# Fitting a minibinder to a DUF1273 family protein

The surface this binder covers on its target, a DUF1273 family protein from Streptomycetaceae, is formed by helices and their adjoining loops, with small alanine side chains lying among polar and charged ones. The binder is a 73-residue helical miniprotein. All structures and binding effects here come from computation, not experiment.

Target sequence: MTTLAVTGHMDLTDESVPLVREALRSLLAGYSEDLIGVSCIAAGSDSIFAEEVTAAGGRLVVVVPSQDYRARKVKPEHAAVFDHLVETAVEVFTLPHETAGRSAYEAANAELLQRADRLVAVWDGLPPSGKGGGTADTVQDARAAGVPVDVVWPDGAARRG

Starting binder: QEEREREEERRREELLRLMEEALEKLEKAKSYEEALEIAKEYEGLDPPEFARSNPIEWIKFYRLLRKLREKFQ

Here is the predicted structure of the unmutated complex.
Amino acid sequence: MTTLAVTGHMDLTDESVPLVREALRSLLAGYSEDLIGVSCIAAGSDSIFAEEVTAAGGRLVVVVPSQDYRARKVKPEHAAVFDHLVETAVEVFTLPHETAGRSAYEAANAELLQRADRLVAVWDGLPPSGKGGGTADTVQDARAAGVPVDVVWPDGAARRG
Amino acid sequence: QEEREREEERRREELLRLMEEALEKLEKAKSYEEALEIAKEYEGLDPPEFARSNPIEWIKFYRLLRKLREKFQ
């Protein structure tokens, strides 16, 4: 039984999506059907990972940062994917924060990391922006806590910026 | 206000010290029963404020506790 958490960029270019999906598929093929994937299922990297975990026969655990997250932070264009992944998950864990915000997102990232054997980071390798709570910050926390990190950034991947 | 801030810092530092102590004990645990006793001794260290101010130690503690539960079941 291996648990992988995901962090990664939301703003992948359209051309990057299939590249990242294929790279994640290849990474996950190294794991057996005893795979657990843990994701907050934000748009982009989080959702691609979640889809590929279930396609590989793994089990999905969803972490929702706050009670109001679905209503307030899931945009209409992401709602169908979000709801489908929640329905597919074997566990949905909603943190006790009533409202979304930096503290809720930081607690969600800590929840991912405390569950994980490894972190999969869909990450361009650039340092933190200074705003906190991003992909680079989560990778930094994982490494500081002794969580091994697999960086996924295939050739040709890019962010909209 | 300044006295309140100094007291909060002292409390944060004390909680960090206790968490580091708990991590050392858990790393040496040789049975599930020992791990449970250690976890219960420190279970009050998980207030929301501590998790926000000392997230790395919080992550390490709960990862180790989870792994010990899985190891000894």

At the start, the binder's fourth helix makes the contacts. Its Ile56, Trp58, Ile59 and Lys60 cover a patch built around the target's Ala110, Leu113, Ala144 and Ala145, while its Tyr62, Arg63 and Arg66 gather around the target's Gln114. Each round makes substitutions in the best binder so far, called the reference.

## Round 1: Y32W

Is the Y32W variant affinity-enhancing, affinity-reducing or neutral toward the target?

Prediction: Affinity-enhancing. Position 32 lies in the binder's second helix, and neither tyrosine nor tryptophan makes steady contact with the target. The larger ring might alter packing within the binder, but the contacts do not explain the gain. Y32W enters the reference.

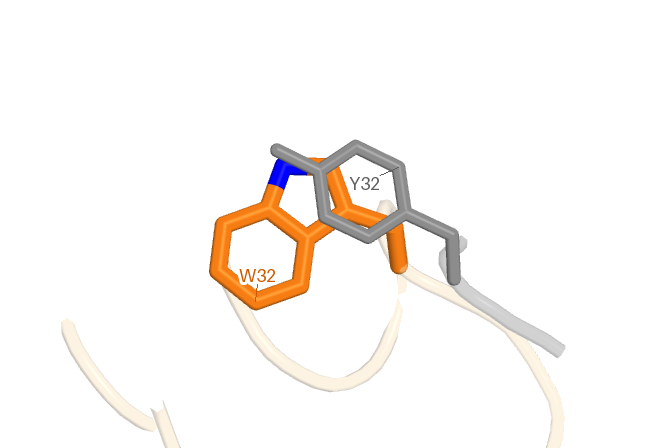
Y32W, with no target residue near enough to draw; close-ups show the old side chain in gray, the new in orange and target residues in blue. Throughout, dashed lines are the polar contacts of just the one model drawn; the discussion ignores those that don't recur across predictions.

## Round 2: A51I

Should we expect A51I to change binding or leave it intact?

Prediction: Leave it essentially intact. Ala51, in the binder's third helix, has no steady target contact. The longer isoleucine reaches the target's Ala107, a natural nonpolar partner, but binder Arg66 stops packing on target Arg115. These changes may offset each other. The reference stays.

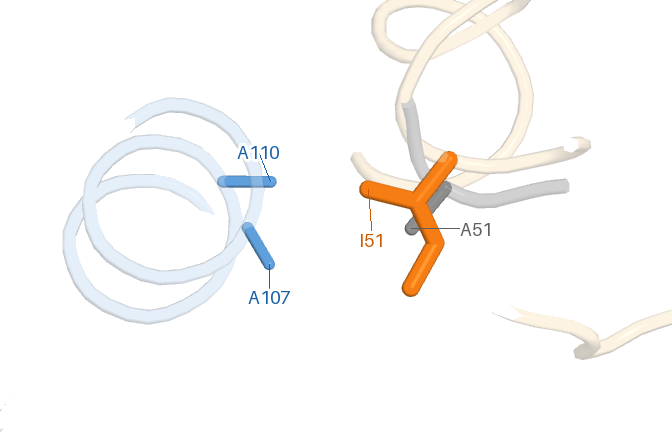
A51I with target residues Ala107 and Ala110.

## Round 3: P48Y/I56V

What does P48Y/I56V do to affinity for the target?

Prediction: Leaves it about the same. In the third helix, Pro48 has no lasting hold on the target, whereas tyrosine lies against the target's Leu95, Pro96 and His97 loop. Val56, though smaller than isoleucine, still meets target Asp141, Ala144 and Ala145. The added loop contact brings no net benefit in this pairing, and neither substitution is kept.

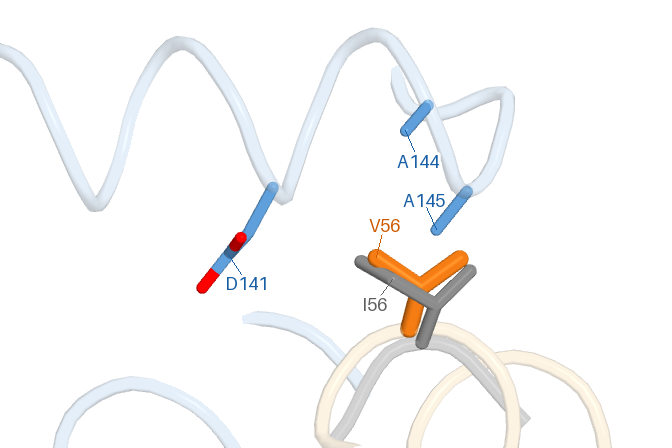
I56V with target residues Asp141, Ala144 and Ala145.

## Round 4: R69K

How does the R69K variant bind compared with the reference?

Prediction: Much as the reference does. The substitution preserves a positive charge late in the binder's fourth helix, where neither side chain steadily touches the target. Arg69 remains.

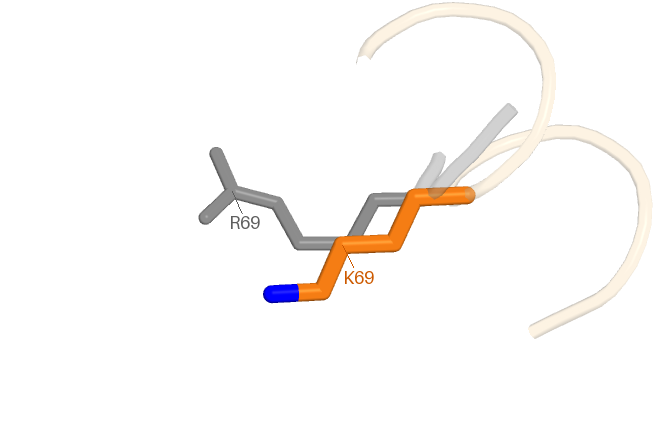
R69K, with no target residue close enough to show.

## Round 5: P47R/P48Y

Would P47R/P48Y make a stronger or a weaker candidate?

Prediction: Neither; it seems equivalent. Two third-helix prolines without steady target contacts give way to longer side chains. Arg47 forms a salt bridge with the target's Glu111, and Tyr48 rests on its Leu95 and Pro96. An exposed salt bridge can yield little, because both charges give up contact with water, which may apply here. The reference is unchanged.

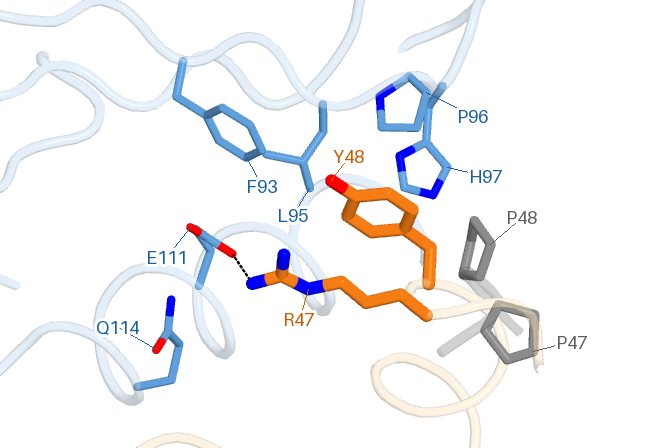
P47R/P48Y with target residues Phe93, Leu95, Pro96, His97, Glu111 and Gln114.

## Round 6: P47R/A51I

Is the P47R/A51I variant a stronger binder than the reference?

Prediction: Yes, stronger. Ile51 again reaches the target's Ala107, and the binder's Pro48 now touches target His97. Arg47, like the proline before it, has no steady partner, so a salt bridge is not the explanation. Since A51I alone was neutral, the pair may help by seating the third helix differently. Both substitutions are carried forward.

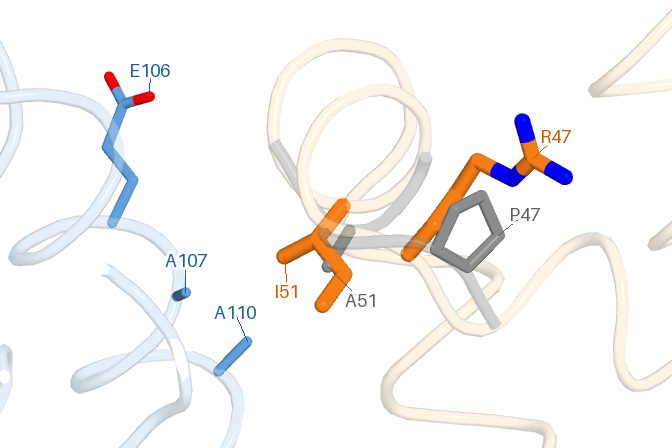
P47R/A51I with target residues Glu106, Ala107 and Ala110.

## Round 7: I56V/W58F

Is I56V/W58F best classed as affinity-enhancing, affinity-reducing or neutral?

Prediction: Strongly affinity-reducing. Val56 retains isoleucine's partners. Phe58 keeps the target's Ala110 and Gln114 but lacks the contact Trp58 had with Glu111. Elsewhere, binder Arg63 stops packing on target Leu113, and binder Arg52 picks up target Ser103. Shrinking both side chains may loosen the fourth helix's fit, though neither can be blamed individually. The pair is dropped.

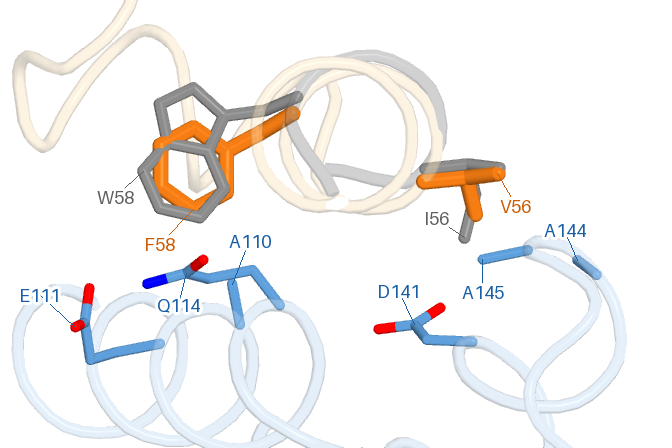
I56V/W58F with target residues Ala110, Glu111, Gln114, Asp141, Ala144 and Ala145.

## Round 8: P48Y/W58F

Should P48Y/W58F leave binding as it is, or change it?

Prediction: Change it, for the better. Pro48 touched only the target's His97; Tyr48 spreads over Leu95, Pro96, His97 and Ala107 and hydrogen-bonds to Glu111. Phe58 again keeps Ala110 and Gln114 while giving up Glu111. Binder Arg47 gains a salt bridge to that glutamate and Ile51 reaches target Ala110, although Arg66 loses its packing on Gln114.

Tyrosine suits this spot, offering a ring to the loop and a hydroxyl for the acid. The smaller Phe58 may leave room for this arrangement, but the credit belongs to the pair. Both join the reference.

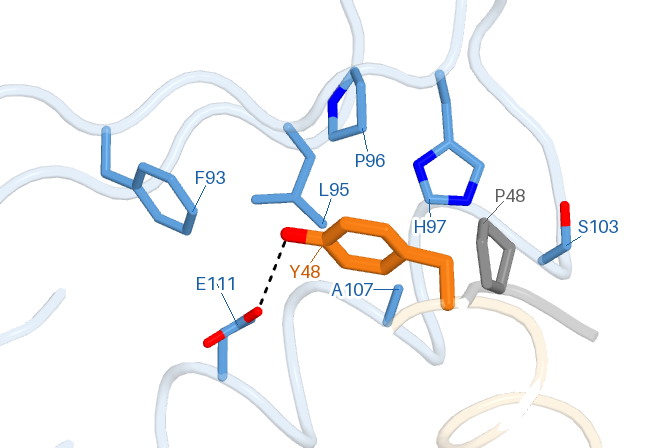
P48Y with target residues Phe93, Leu95, Pro96, His97, Ser103, Ala107 and Glu111.

## Round 9: R47K/I56L

What happens to affinity with R47K/I56L?

Prediction: It falls sharply. Lys47 keeps the charge but loses the salt bridge to target Glu111. Leu56, branched differently from isoleucine, holds target Ala144 and Ala145 but not Asp141. Binder Tyr48 also lets go of His97, Ala107 and its hydrogen bond to Glu111, while Arg63 gains a bond to the target's Leu113 backbone. These conservative substitutions apparently disturb a wider network, and neither is kept.

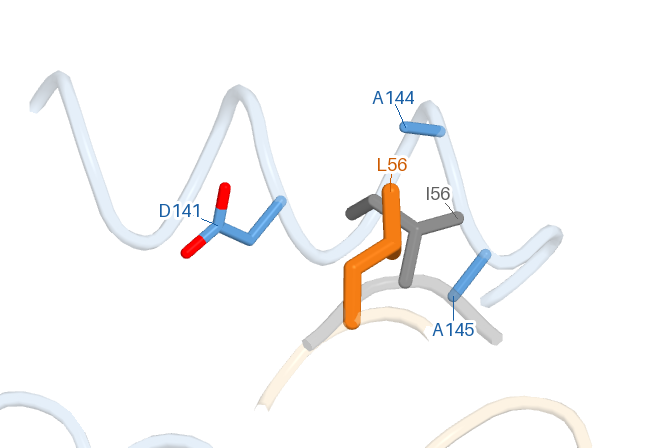
I56L with target residues Asp141, Ala144 and Ala145.

## Round 10: F58M/K60Q

How does binding by the F58M/K60Q variant compare with the reference?

Prediction: It is far weaker. Flexible Met58 only grazes the target's Ala110 and Gln114, where the phenylalanine ring sat firmly. Gln60 drops lysine's charge but still rests on target Ala145. Binder Tyr48 again loses its bond to Glu111 as Arg63 bonds to the Leu113 backbone. Losing the ring is a plausible cause, though K60Q may contribute. The reference stands.

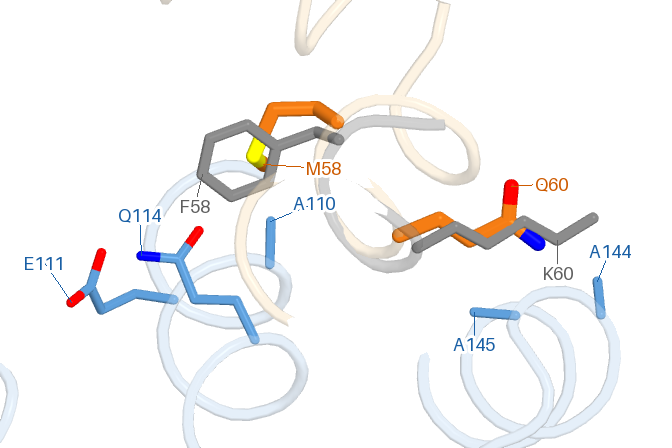
F58M/K60Q with target residues Ala110, Glu111, Gln114, Ala144 and Ala145.

## Round 11: R47Y/F58P

Does R47Y/F58P make a stronger or a weaker candidate?

Prediction: Much weaker, it seems. Tyr47 trades the salt bridge with target Glu111 for a hydrogen bond to Gln114. Pro58 leaves Ala110 and scarcely reaches Gln114; proline also lacks a backbone NH and may strain the helix. Once more, binder Arg63 bonds to the Leu113 backbone while Tyr48 loses its bond to Glu111. Both substitutions are discarded.

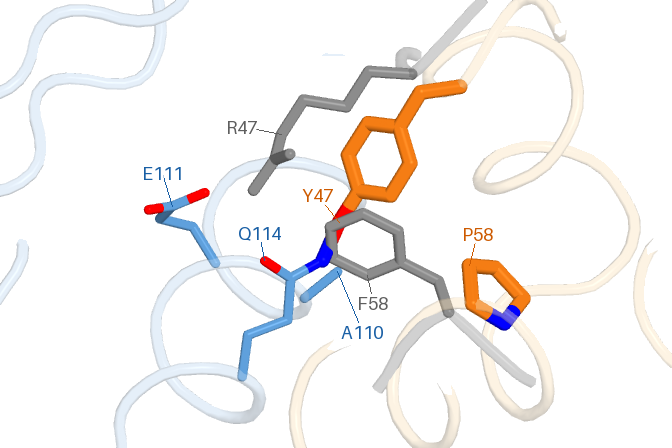
R47Y/F58P with target residues Ala110, Glu111 and Gln114.

## Round 12: I56V

Does the I56V variant bind more strongly than the reference?

Prediction: No, about equally. Valine keeps isoleucine's branching next to the backbone and its contacts with target Asp141, Ala144 and Ala145. Isoleucine's extra carbon seems dispensable here, suggesting that the loss in round 7 depended on the combination or its surroundings. Ile56 stays.

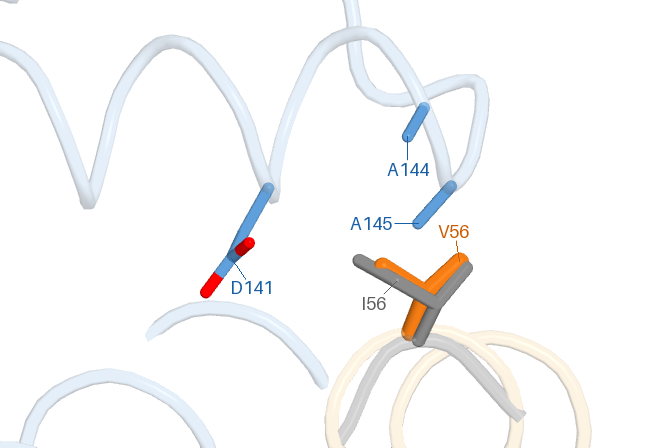
I56V with target residues Asp141, Ala144 and Ala145.

## Round 13: Y48P/K60M

Does Y48P/K60M enhance affinity, reduce it or prove neutral?

Prediction: It reduces affinity greatly. The modelled placement of the binder is unreliable, so new contacts cannot be assigned. Proline removes the ring and hydroxyl that engaged the target's loop and Glu111, and methionine removes a charge beside target Ala145. Earlier references tolerated Pro48, so any cost of restoring it probably depends on the other substitutions present. Neither change is kept.

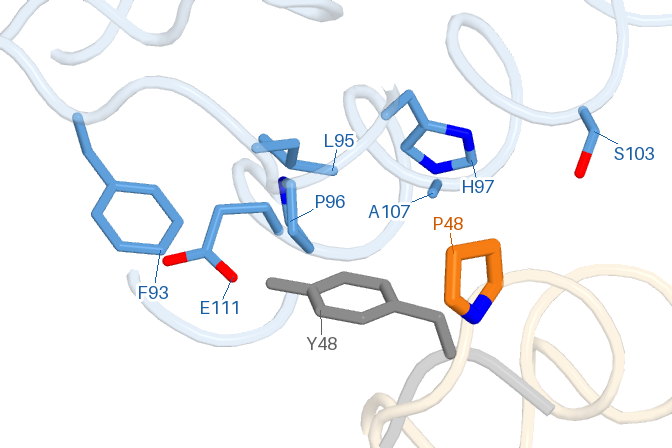
Y48P with target residues Phe93, Leu95, Pro96, His97, Ser103, Ala107 and Glu111.

## Round 14: L15I

Should we expect binding to change with L15I?

Prediction: Yes, for the better. Position 15 sits in the binder's first helix, and neither isomer steadily contacts the target. An effect on the binder's own packing is possible, but the interface offers no explanation. L15I enters the reference.

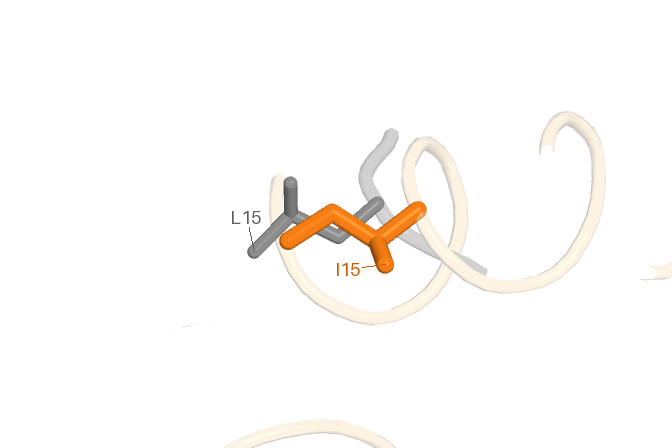
L15I, with no target residue within drawing range.

## Round 15: I56V/Y62M

What effect does I56V/Y62M have on affinity?

Prediction: It lowers it. Val56 keeps the same partners, and Met62 packs on target Gln114 as tyrosine did. Binder Arg66 leaves target Arg115 for a hydrogen bond to the Ala116 backbone and a salt bridge with Asp117. Meanwhile, binder Arg63 loses its bond to the Asp117 backbone, and Ile51 loses Glu111. Because I56V alone was neutral in round 12, suspicion falls on Y62M: a flexible chain may support this region less well than a ring. The reference holds.

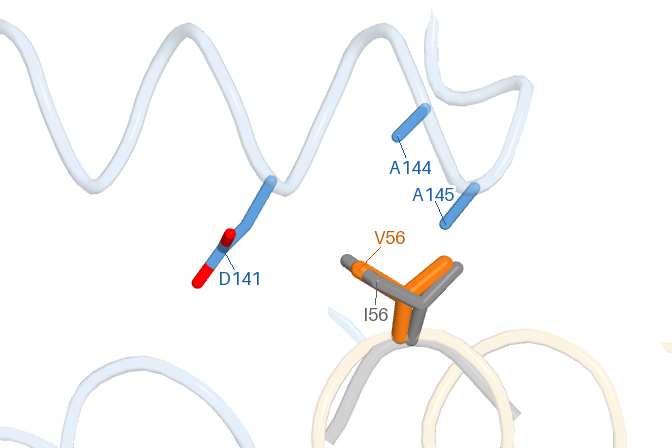
I56V with target residues Asp141, Ala144 and Ala145.

## Round 16: Y48R/Y62L

How does the Y48R/Y62L variant bind relative to the reference?

Prediction: Far more weakly. No dependable binding arrangement emerges, so the new contacts are unknown. The substitutions remove one tyrosine from the target's loop and Glu111, and another from Gln114. Arginine could in principle pair with the glutamate, but neither it nor leucine supplies an aromatic face. Their separate effects are unresolved, and both are dropped.

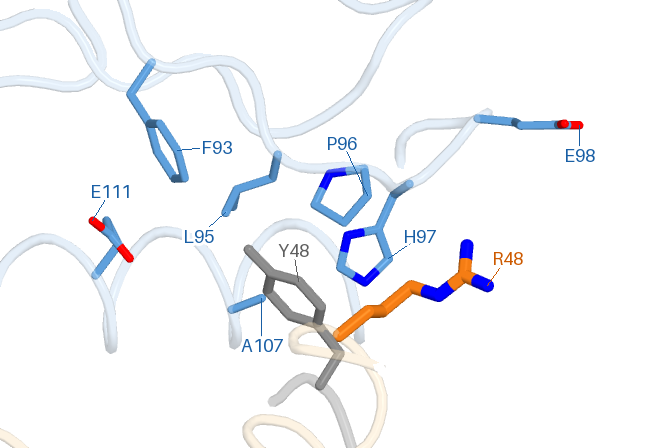
Y48R with target residues Phe93, Leu95, Pro96, His97, Glu98, Ala107 and Glu111.

## The resulting design

The best design is the reference from round 14, carrying L15I/Y32W/P47R/P48Y/A51I/W58F. It is predicted to bind far better than the starting binder, with a confidently modelled interface.

Final binder: QEEREREEERRREEILRLMEEALEKLEKAKSWEEALEIAKEYEGLDRYEFIRSNPIEFIKFYRLLRKLREKFQ

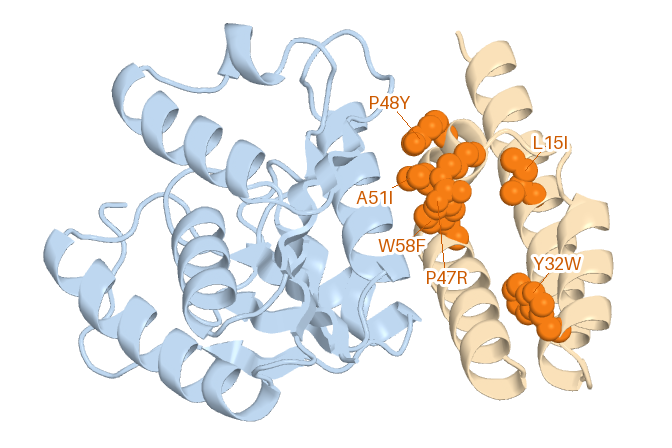
The whole final complex, with the target in pale blue, the binder in pale orange and side chains that differ from the start as orange spheres.

## What this target wants

On the binder's fourth helix, the predictions favor branched nonpolar side chains over the target's alanines: isoleucine or valine at 56, and Ile59 against Ala110, Leu113 and Ala145. They favor aromatic rings at 58 and 62, beside target Gln114. Binder Lys60 rests on Ala145, while Arg63, Arg66 and Lys67 supply polar contacts to the target's Gln114, Ala116 and Asp117. Positions 59, 63, 66 and 67 were never varied, so their preferences are untested.

On the third helix, the predictions favor Arg47 and Tyr48 sharing target Glu111, with the tyrosine ring against the Leu95–His97 loop and Ile51 over Ala107 and Ala110. These residues helped in particular combinations, alongside Phe58 in the best design, and are best treated as a set. Ile15 and Trp32 are also favored, for reasons the contacts do not reveal.

The predictions argue against nonaromatic replacements at 58 or 62, against giving up Arg47 or Tyr48 once they engage Glu111, and against shrinking 56 and 58 together without Tyr48 in place. Each warning rests on paired substitutions, so it applies most firmly to the combinations tried.